# Swapping residues in a nanobody against the SEZ6 CUB domain

The target is a CUB domain of human seizure protein 6 homolog (SEZ6).

Target sequence: CGGVIRNATTGRIVSPGFPGNYSNNLTCHWLLEAPEGQRLHLHFEKVSLAEDDDRLIIRNGDNVEAPPVYDSYEVEYLPIEGLLSSGKHFFVELSTDSSGAAAGMALRYEAF

Starting nanobody, numbered sequentially along its chain: EVQLVESGGGLVQAGGSLRLSCVASGITLENLQLAWYRQPPGNERDWVATIDDVGTYYADSVKGRFTVSRDNAKNTLYLQMNSLEPEDTATYYCWDANNDIWGQGTLVTVSS

Predicted starting complex, target first:
């Protein structure tokens, strides 16, 4: 699951099955790319993951090696004000394993 | 203006097949996260299937019987429903998750 969203002015991405329970064994990658000259503000509309093995990572950049700014394994609370990208990209990763399920996630983005 | 219009619903006997279509206008479906949901009479909307740039994903209740697909040239999302059961009776909706746009729905009735 996932995709590349170019000219990301405003919108959202959701886990498959949102707001119902997500499937196990998913690996999702989203690349969000703001319009030229802009940055992204990412809001946590909903994040409900099974505790043991499911992980949401949001990276400040355009690939899997970019530095994370949110990692559900390391941060128990969602940032109320959301996240700001340093450039034009956020790279969003969601992984689920073979056990447990919850409502998943919905993230809203806007360019500024 | 952006519209999603479902069609292909109707009355079918158990064990039969139907193909639903969702035609988009005012927006290009290519590279979007698209889904089918269904609302059984008197119940909440349930997730059925999702298609994105990476693959297709299905609720457990429809795996092996339903197939979601997209024809970018016709700007149309499809749901092929095989081996229909009375429990599949519902209004079926297509959804553009990225822009949070719903179609008006098409009714499917499966008789025993």
């Amino acid at each position: 699951c996932g995709g590349v969203i170019r000219n990301a002015t405003t919108g959202r991405i959701v886990s498959p099955g949102f707001p119902g329970n997500y499937s196990n064994n998913l690996t999702c990658h989203w690349l969000l790319e703001a319009p030229e000259g802009q940055r992204l503000h990412l809001h946590f509309e909903k994040v409900s993951l099974a505790e043991d093995d499911d992980r949401l990572i949001i990276r400040n950049g355009d690939n899997v090696e970019a530095p994370p700014v949110y990692d559900s394994y390391e941060v128990e609370y969602l940032p109320i004000e959301g996240l700001l990208s340093s450039g034009k990209h956020f790279f969003v990763e969601l992984s689920t394993d073979s056990s447990g399920a919850a409502a998943g996630m919905a993230l809203r983005y806007e360019a500024f | 203006e952006v519209q999603l219009v479902e069609s292909g619903g109707g009355l079918v006997q158990a064990g039969g097949s139907l193909r639903l279509s969702c035609v988009a206008s005012g927006i290009t479906l290519e590279n979007l996260q698209l889904a089918w949901y269904r609302q059984p009479p008197g119940n909440e909307r349930d997730w059925v299937a999702t298609i994105d740039d990476v693959g297709t994903y299905y609720a457990d209740s429809v795996k092996g019987r339903f197939t979601v697909s997209r024809d970018n040239a016709k700007n149309t999302l499809y749901l092929q429903m095989n081996s229909l059961e009375p429990e599949d009776t519902a209004t079926y909706y297509c959804w553009d998750a990225n822009n949070d746009i719903w179609g008006q729905g098409t009714l499917v009735t499966v008789s025993s």

Every structure here is a computed model, and every binding outcome is a prediction drawn from such models rather than a measurement.

## Design 1: A97D

The binder's A97, in CDR3, only grazes the target's R12 and V14. The predicted effect of A97D is to weaken binding greatly.

The model cannot place this binder reliably, so there are no new contacts to read. Aspartate might seem a natural partner for arginine, but shielding its charge from water beside V14 may cost too much. The starting design stays.

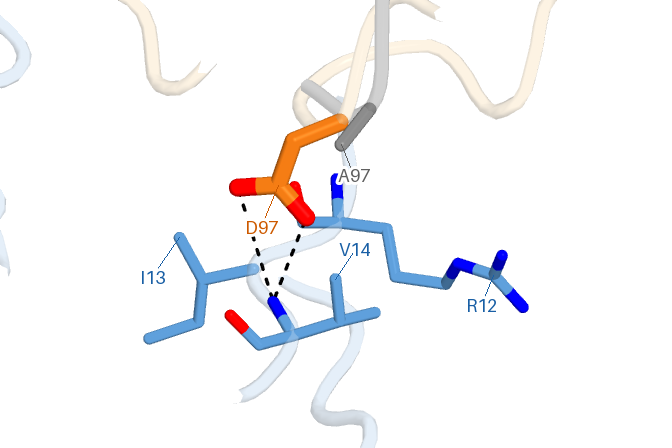
A97D beside target R12, I13 and V14, with the old side chain gray, the new one orange and target residues blue. Only one of the repeated predictions is pictured each time, with dashes for its possible hydrogen bonds; the description keeps to bonds found in a majority of the models.

## Design 2: T50I and Y57W

In CDR2, the binder's T50 brushes target P16 and G17, while its Y57 hydrogen-bonds to the target's C1 backbone and rests against C1, P16 and L26. Relative to the start, predicted binding deteriorates sharply with T50I and Y57W.

No dependable pose emerges. The larger side chains may crowd the interface, though neither can be blamed alone. Both are dropped.

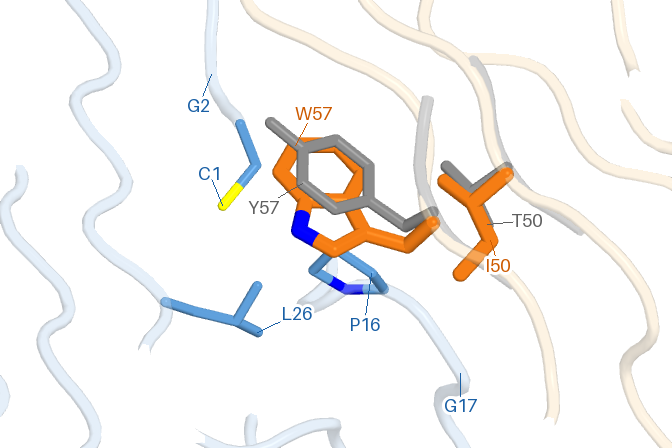
T50I and Y57W laid onto the earlier pose, with target C1, G2, P16, G17 and L26.

## Design 3: D53S and Y58F

Also in CDR2, D53 lies against target G3, and Y58 scarcely reaches target S23. Together, D53S and Y58F probably make little difference to modelled binding.

S53 hydrogen-bonds to the target's G2 backbone, and F58 stays peripheral. Neither the charge nor the tyrosine hydroxyl seems essential here, and the start remains the best design so far.

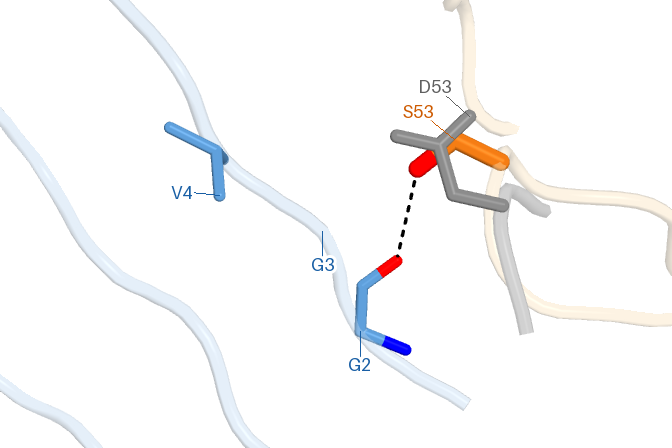
D53S beside target G2, G3 and V4.

## Design 4: D52S

D52 in CDR2 sits against target C1 and G2 and hydrogen-bonds to the G2 backbone. With D52S, the binder is predicted to hold the target far less firmly.

Its placement becomes uncertain. Serine is shorter and uncharged, and may be unable to stand in for the carboxylate as a hydrogen-bond acceptor. D52 stays.

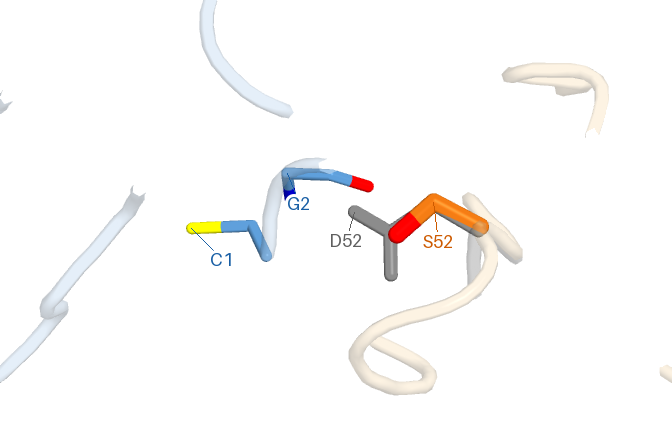
D52S laid onto the earlier pose, with target C1 and G2.

## Design 5: A97E and N98W

In CDR3, A97 skims target R12 and V14, while N98 hydrogen-bonds to the R12 backbone through both its own backbone and its side chain. Compared with the start, A97E with N98W is predicted to reduce affinity severely.

The complex has no trustworthy arrangement. An acid at 97 may again be unwelcome, and tryptophan removes the amide at 98, but their effects cannot be separated here. Neither is kept.

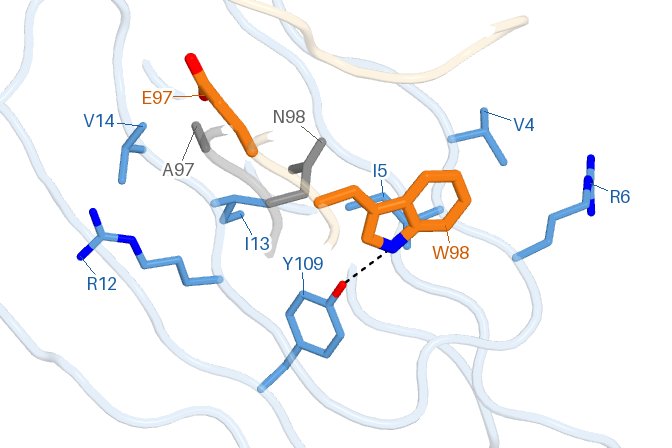
A97E and N98W near target I5, R12, V14 and Y109.

## Design 6: Y57H and A97L

The binder's Y57 contacts target C1, P16 and L26, whereas its A97 hardly meets target R12 and V14. What Y57H and A97L do to predicted binding is strengthen it, making this the best design so far.

The binder shifts on the target. H57 lies against target G17, and L97 covers V14 while its backbone hydrogen-bonds to R12. Framework residue W47 moves from target P16 and G17 to P19 and G20, and the binder's T50 replaces its Y37 in bonding to the target's F18 backbone. Leucine against valine is a plausible hydrophobic gain, but either swap, or the new pose, could be responsible.

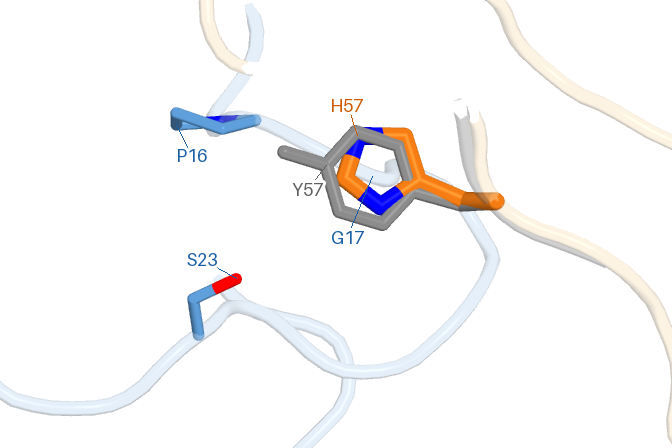
Y57H with target P16, G17 and S23, the old binder laid onto the new pose.

## Design 7: W95E

W95 in CDR3 leans on target R12. Relative to the best design so far, predicted binding improves with W95E, and the swap is carried forward.

E95 forms a salt bridge with R12, and the binder's D100 changes from packing against that arginine to pairing with its charge. The gain could come from charge complementarity or from removing a bulky ring.

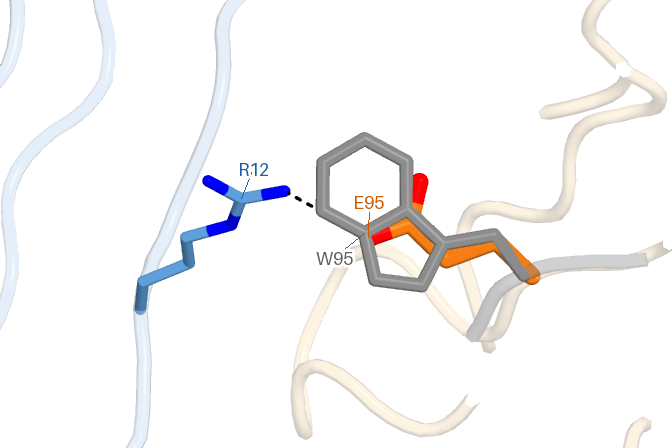
W95E beside target R12.

## Design 8: N98W

The binder's N98 still uses both backbone and side chain to bond to the target's R12 backbone. On its own, N98W is expected to impair binding greatly.

W98 keeps the backbone pairing and reaches target I5, but loses the side-chain bond. The binder's Q33 moves its hydrogen bond from target V14 to S15, and its D53 loses the bond to G2. The large ring seems to disturb the wider interface, so N98 stays.

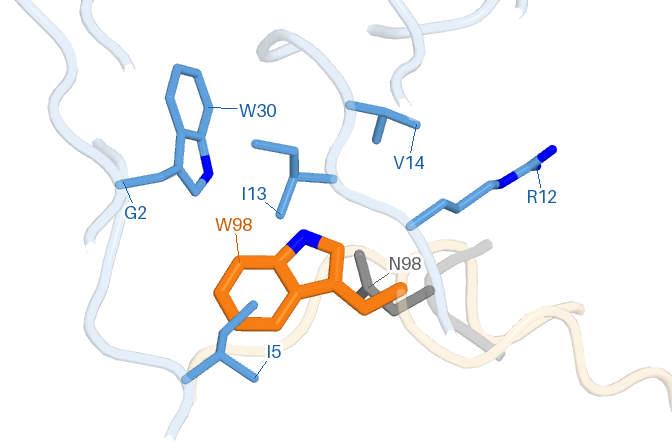
N98W among target G2, I5, R12, I13, V14 and W30.

## Design 9: E95Q

The binder's E95 pairs with the charge of target R12. With E95Q, the modelled binder holds the target about as firmly.

Q95 makes only faint contact with R12. Since losing the salt bridge costs so little, the earlier gain may owe more to replacing tryptophan with a smaller polar residue than to charge. E95 is retained.

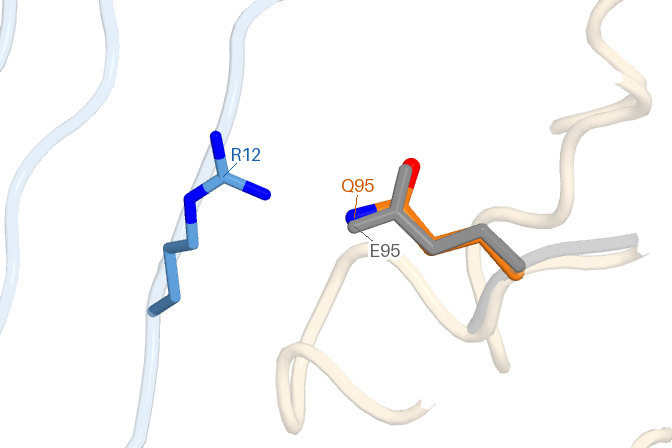
E95Q beside target R12.

## Design 10: N98Q

The amide of the binder's N98 bonds to the target's R12 backbone, and N98Q moves that amide one carbon outward. Compared with the best design so far, the swap is predicted to reduce affinity.

Q98 keeps only the bond between backbones. In CDR2, D53 loses its bond to target G2, and V54 leaves target L26. Reach seems to matter as well as chemistry, and asparagine stays.

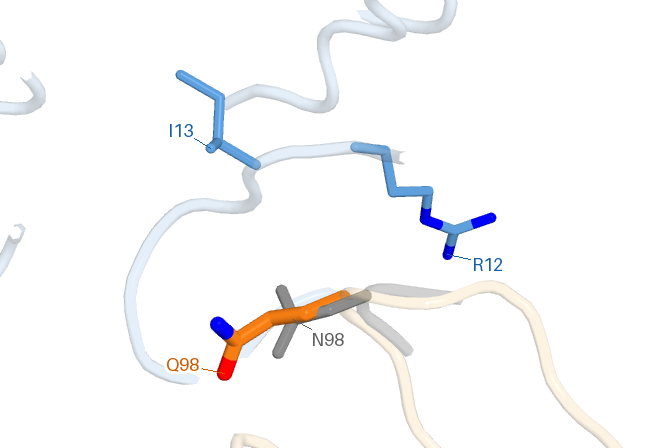
N98Q beside target R12 and I13.

## Design 11: D52L

In the current pose, the binder's D52 rests on target P16 and hydrogen-bonds to the G17 backbone. What D52L does to computed binding is weaken it drastically.

The model finds no convincing pose. Leucine branches like aspartate, but its side chain cannot hydrogen-bond. Taken with D52S, this suggests a need for a polar group of suitable reach. D52 remains.

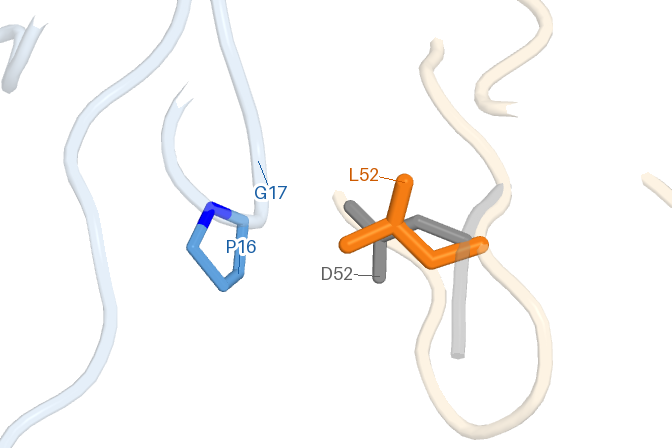
D52L laid onto the earlier pose, with target P16 and G17.

## Design 12: L97Y

The binder's L97 covers target V14 and bonds through its backbone to R12. Relative to the best design so far, predicted binding improves with L97Y, which is carried forward.

Y97 spreads across target R12, V14 and F18, pairs backbones with R12, and hydrogen-bonds to the F18 backbone. The binder's N98 trades its backbone pairing with R12 for contact with target I5 and a bond to Y109. Its V54 leaves L26, and its D100 loses the R12 salt bridge. A broad ring with a polar tip apparently outweighs these losses.

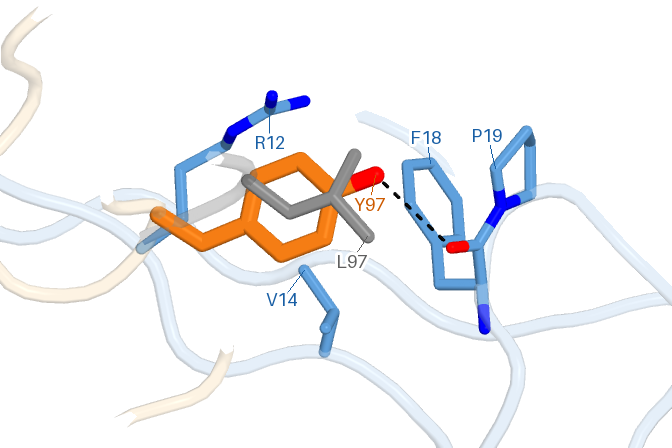
L97Y with target R12, V14, F18 and P19.

## Design 13: D53E and Y97F

The binder's D53 touches target C1 and bonds to the G2 backbone, while its Y97 lies across R12, V14 and F18 and bonds to the F18 backbone. Together, D53E and Y97F are expected to impair binding.

E53 keeps the same contacts. F97 keeps the ring packing but loses the bond to F18, and the binder's T50 slips off target G17. The missing hydroxyl is the likelier cause, although D53E may contribute. Neither swap is adopted.

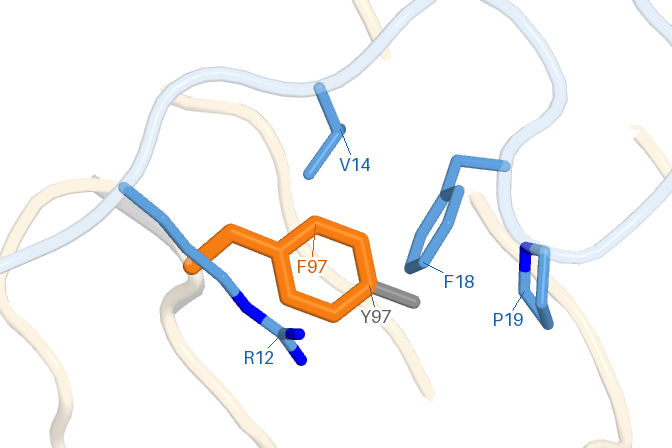
Y97F with target R12, V14, F18 and P19.

## Design 14: N98T and N99T

In CDR3, N98 touches target I5 and bonds to R12 and Y109, while N99 only brushes target T10, G11 and Y109. With N98T and N99T, the binder is predicted to hold the target much less firmly.

T98 makes only a backbone pairing with R12, T99 grazes T10, and the binder's T50 again leaves G17. Earlier swaps point toward position 98, though this pair does not isolate it. Both asparagines stay.

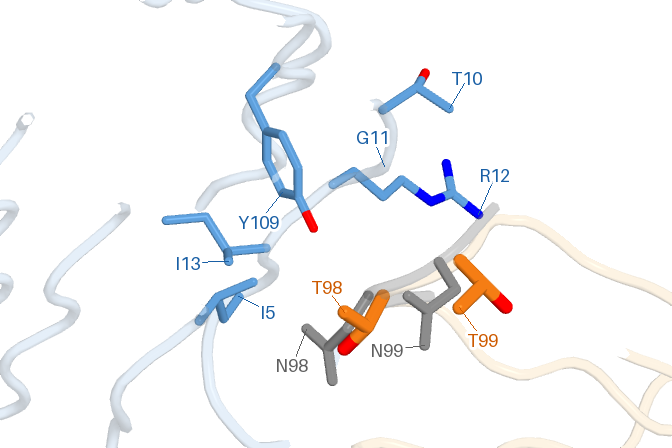
N98T and N99T near target I5, T10, G11, R12 and Y109.

## Design 15: V54F

V54 in CDR2 nestles against target C1 and P16. Compared with the best design so far, V54F is predicted to reduce affinity.

F54 touches only C1. The binder's H57 picks up P16, but its D52 loses both P16 and the bond to G17, and its T50 comes off G17. The ring probably displaces the loop, and valine is kept.

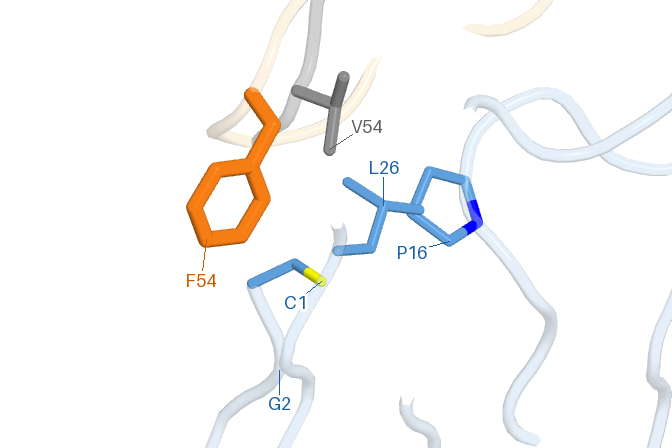
V54F with target C1, G2, P16 and L26.

## Design 16: Y97H

The binder's Y97 spans target R12, V14 and F18, with its hydroxyl at the F18 backbone. The predicted effect of Y97H is to weaken binding greatly.

H97 retains V14 and a bond from its backbone to R12, but no longer reaches F18. The binder's N98 gives up target I5 and Y109, while it and D100 recover their earlier bonds to R12. Histidine seems too short and polar for this patch, so Y97 stays.

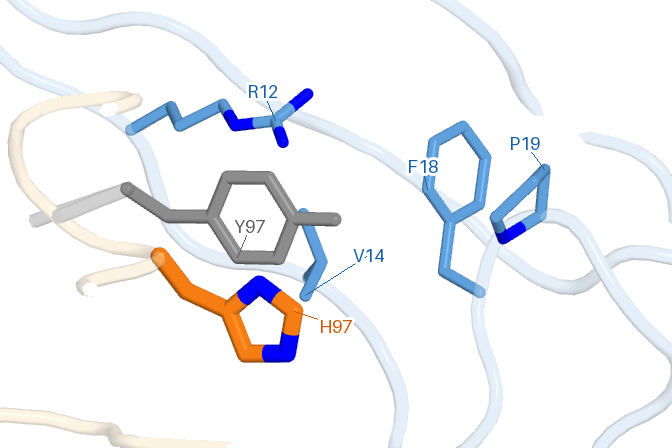
Y97H with target R12, V14, F18 and P19.

## Design 17: Q33F and N98E

Q33 in CDR1 rests on target V14 and bonds to its backbone, while the binder's N98 engages target I5, R12 and Y109. Together, Q33F and N98E are expected to impair binding severely.

No reliable complex is available to explain the result. Both swaps remove amides that bond to target backbone, so either could be responsible. Neither is kept.

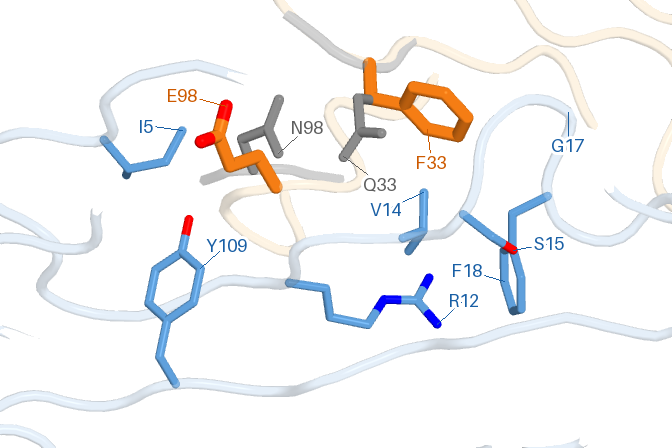
Q33F and N98E laid onto the earlier pose, with target I5, R12, V14, F18 and Y109.

## The final design

The best design overall is design 12, which carries Y57H, W95E and A97Y relative to the start. It is predicted to bind far better than the starting nanobody, and its interface is modelled with confidence.

Final sequence: EVQLVESGGGLVQAGGSLRLSCVASGITLENLQLAWYRQPPGNERDWVATIDDVGTHYADSVKGRFTVSRDNAKNTLYLQMNSLEPEDTATYYCEDYNNDIWGQGTLVTVSS

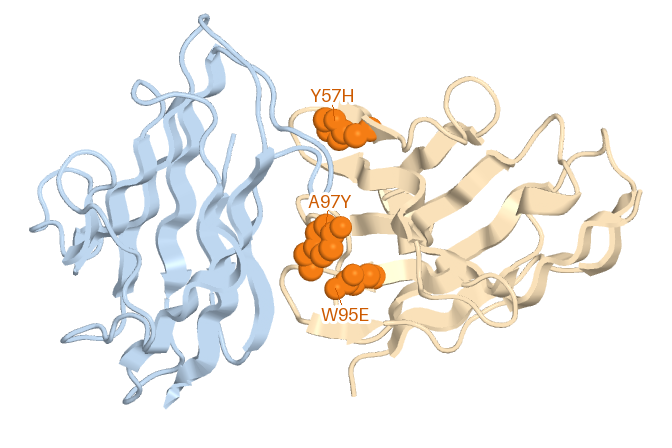
The whole final complex, with the target pale blue, the binder pale orange and side chains that differ from the start as orange spheres.

## What this target wants from a binder

The predictions favor side chains that reach the target's exposed backbone while covering the surface beside it. In CDR3, that means tyrosine at 97, lying over target R12, V14 and F18 and bonding to the F18 backbone, and asparagine at 98, bonding to the R12 backbone. At binder position 95, glutamate is favored over tryptophan, and glutamine serves about as well.

In CDR2, the predictions favor aspartate at 52 and a compact valine at 54, against the target's C1, P16 and G17 patch. The binder's Q33, T50 and D53 add further bonds to target backbone, its W47 and H57 add packing, and its D100 pairs with target R108, though none of these is tested alone.

The swaps to avoid, by these predictions, are aspartate or histidine at 97, longer or bulkier residues at 98, serine or leucine at 52, and phenylalanine at 54. Added bulk is favored where it leaves a polar group within reach of the target's backbone, as tyrosine does at 97.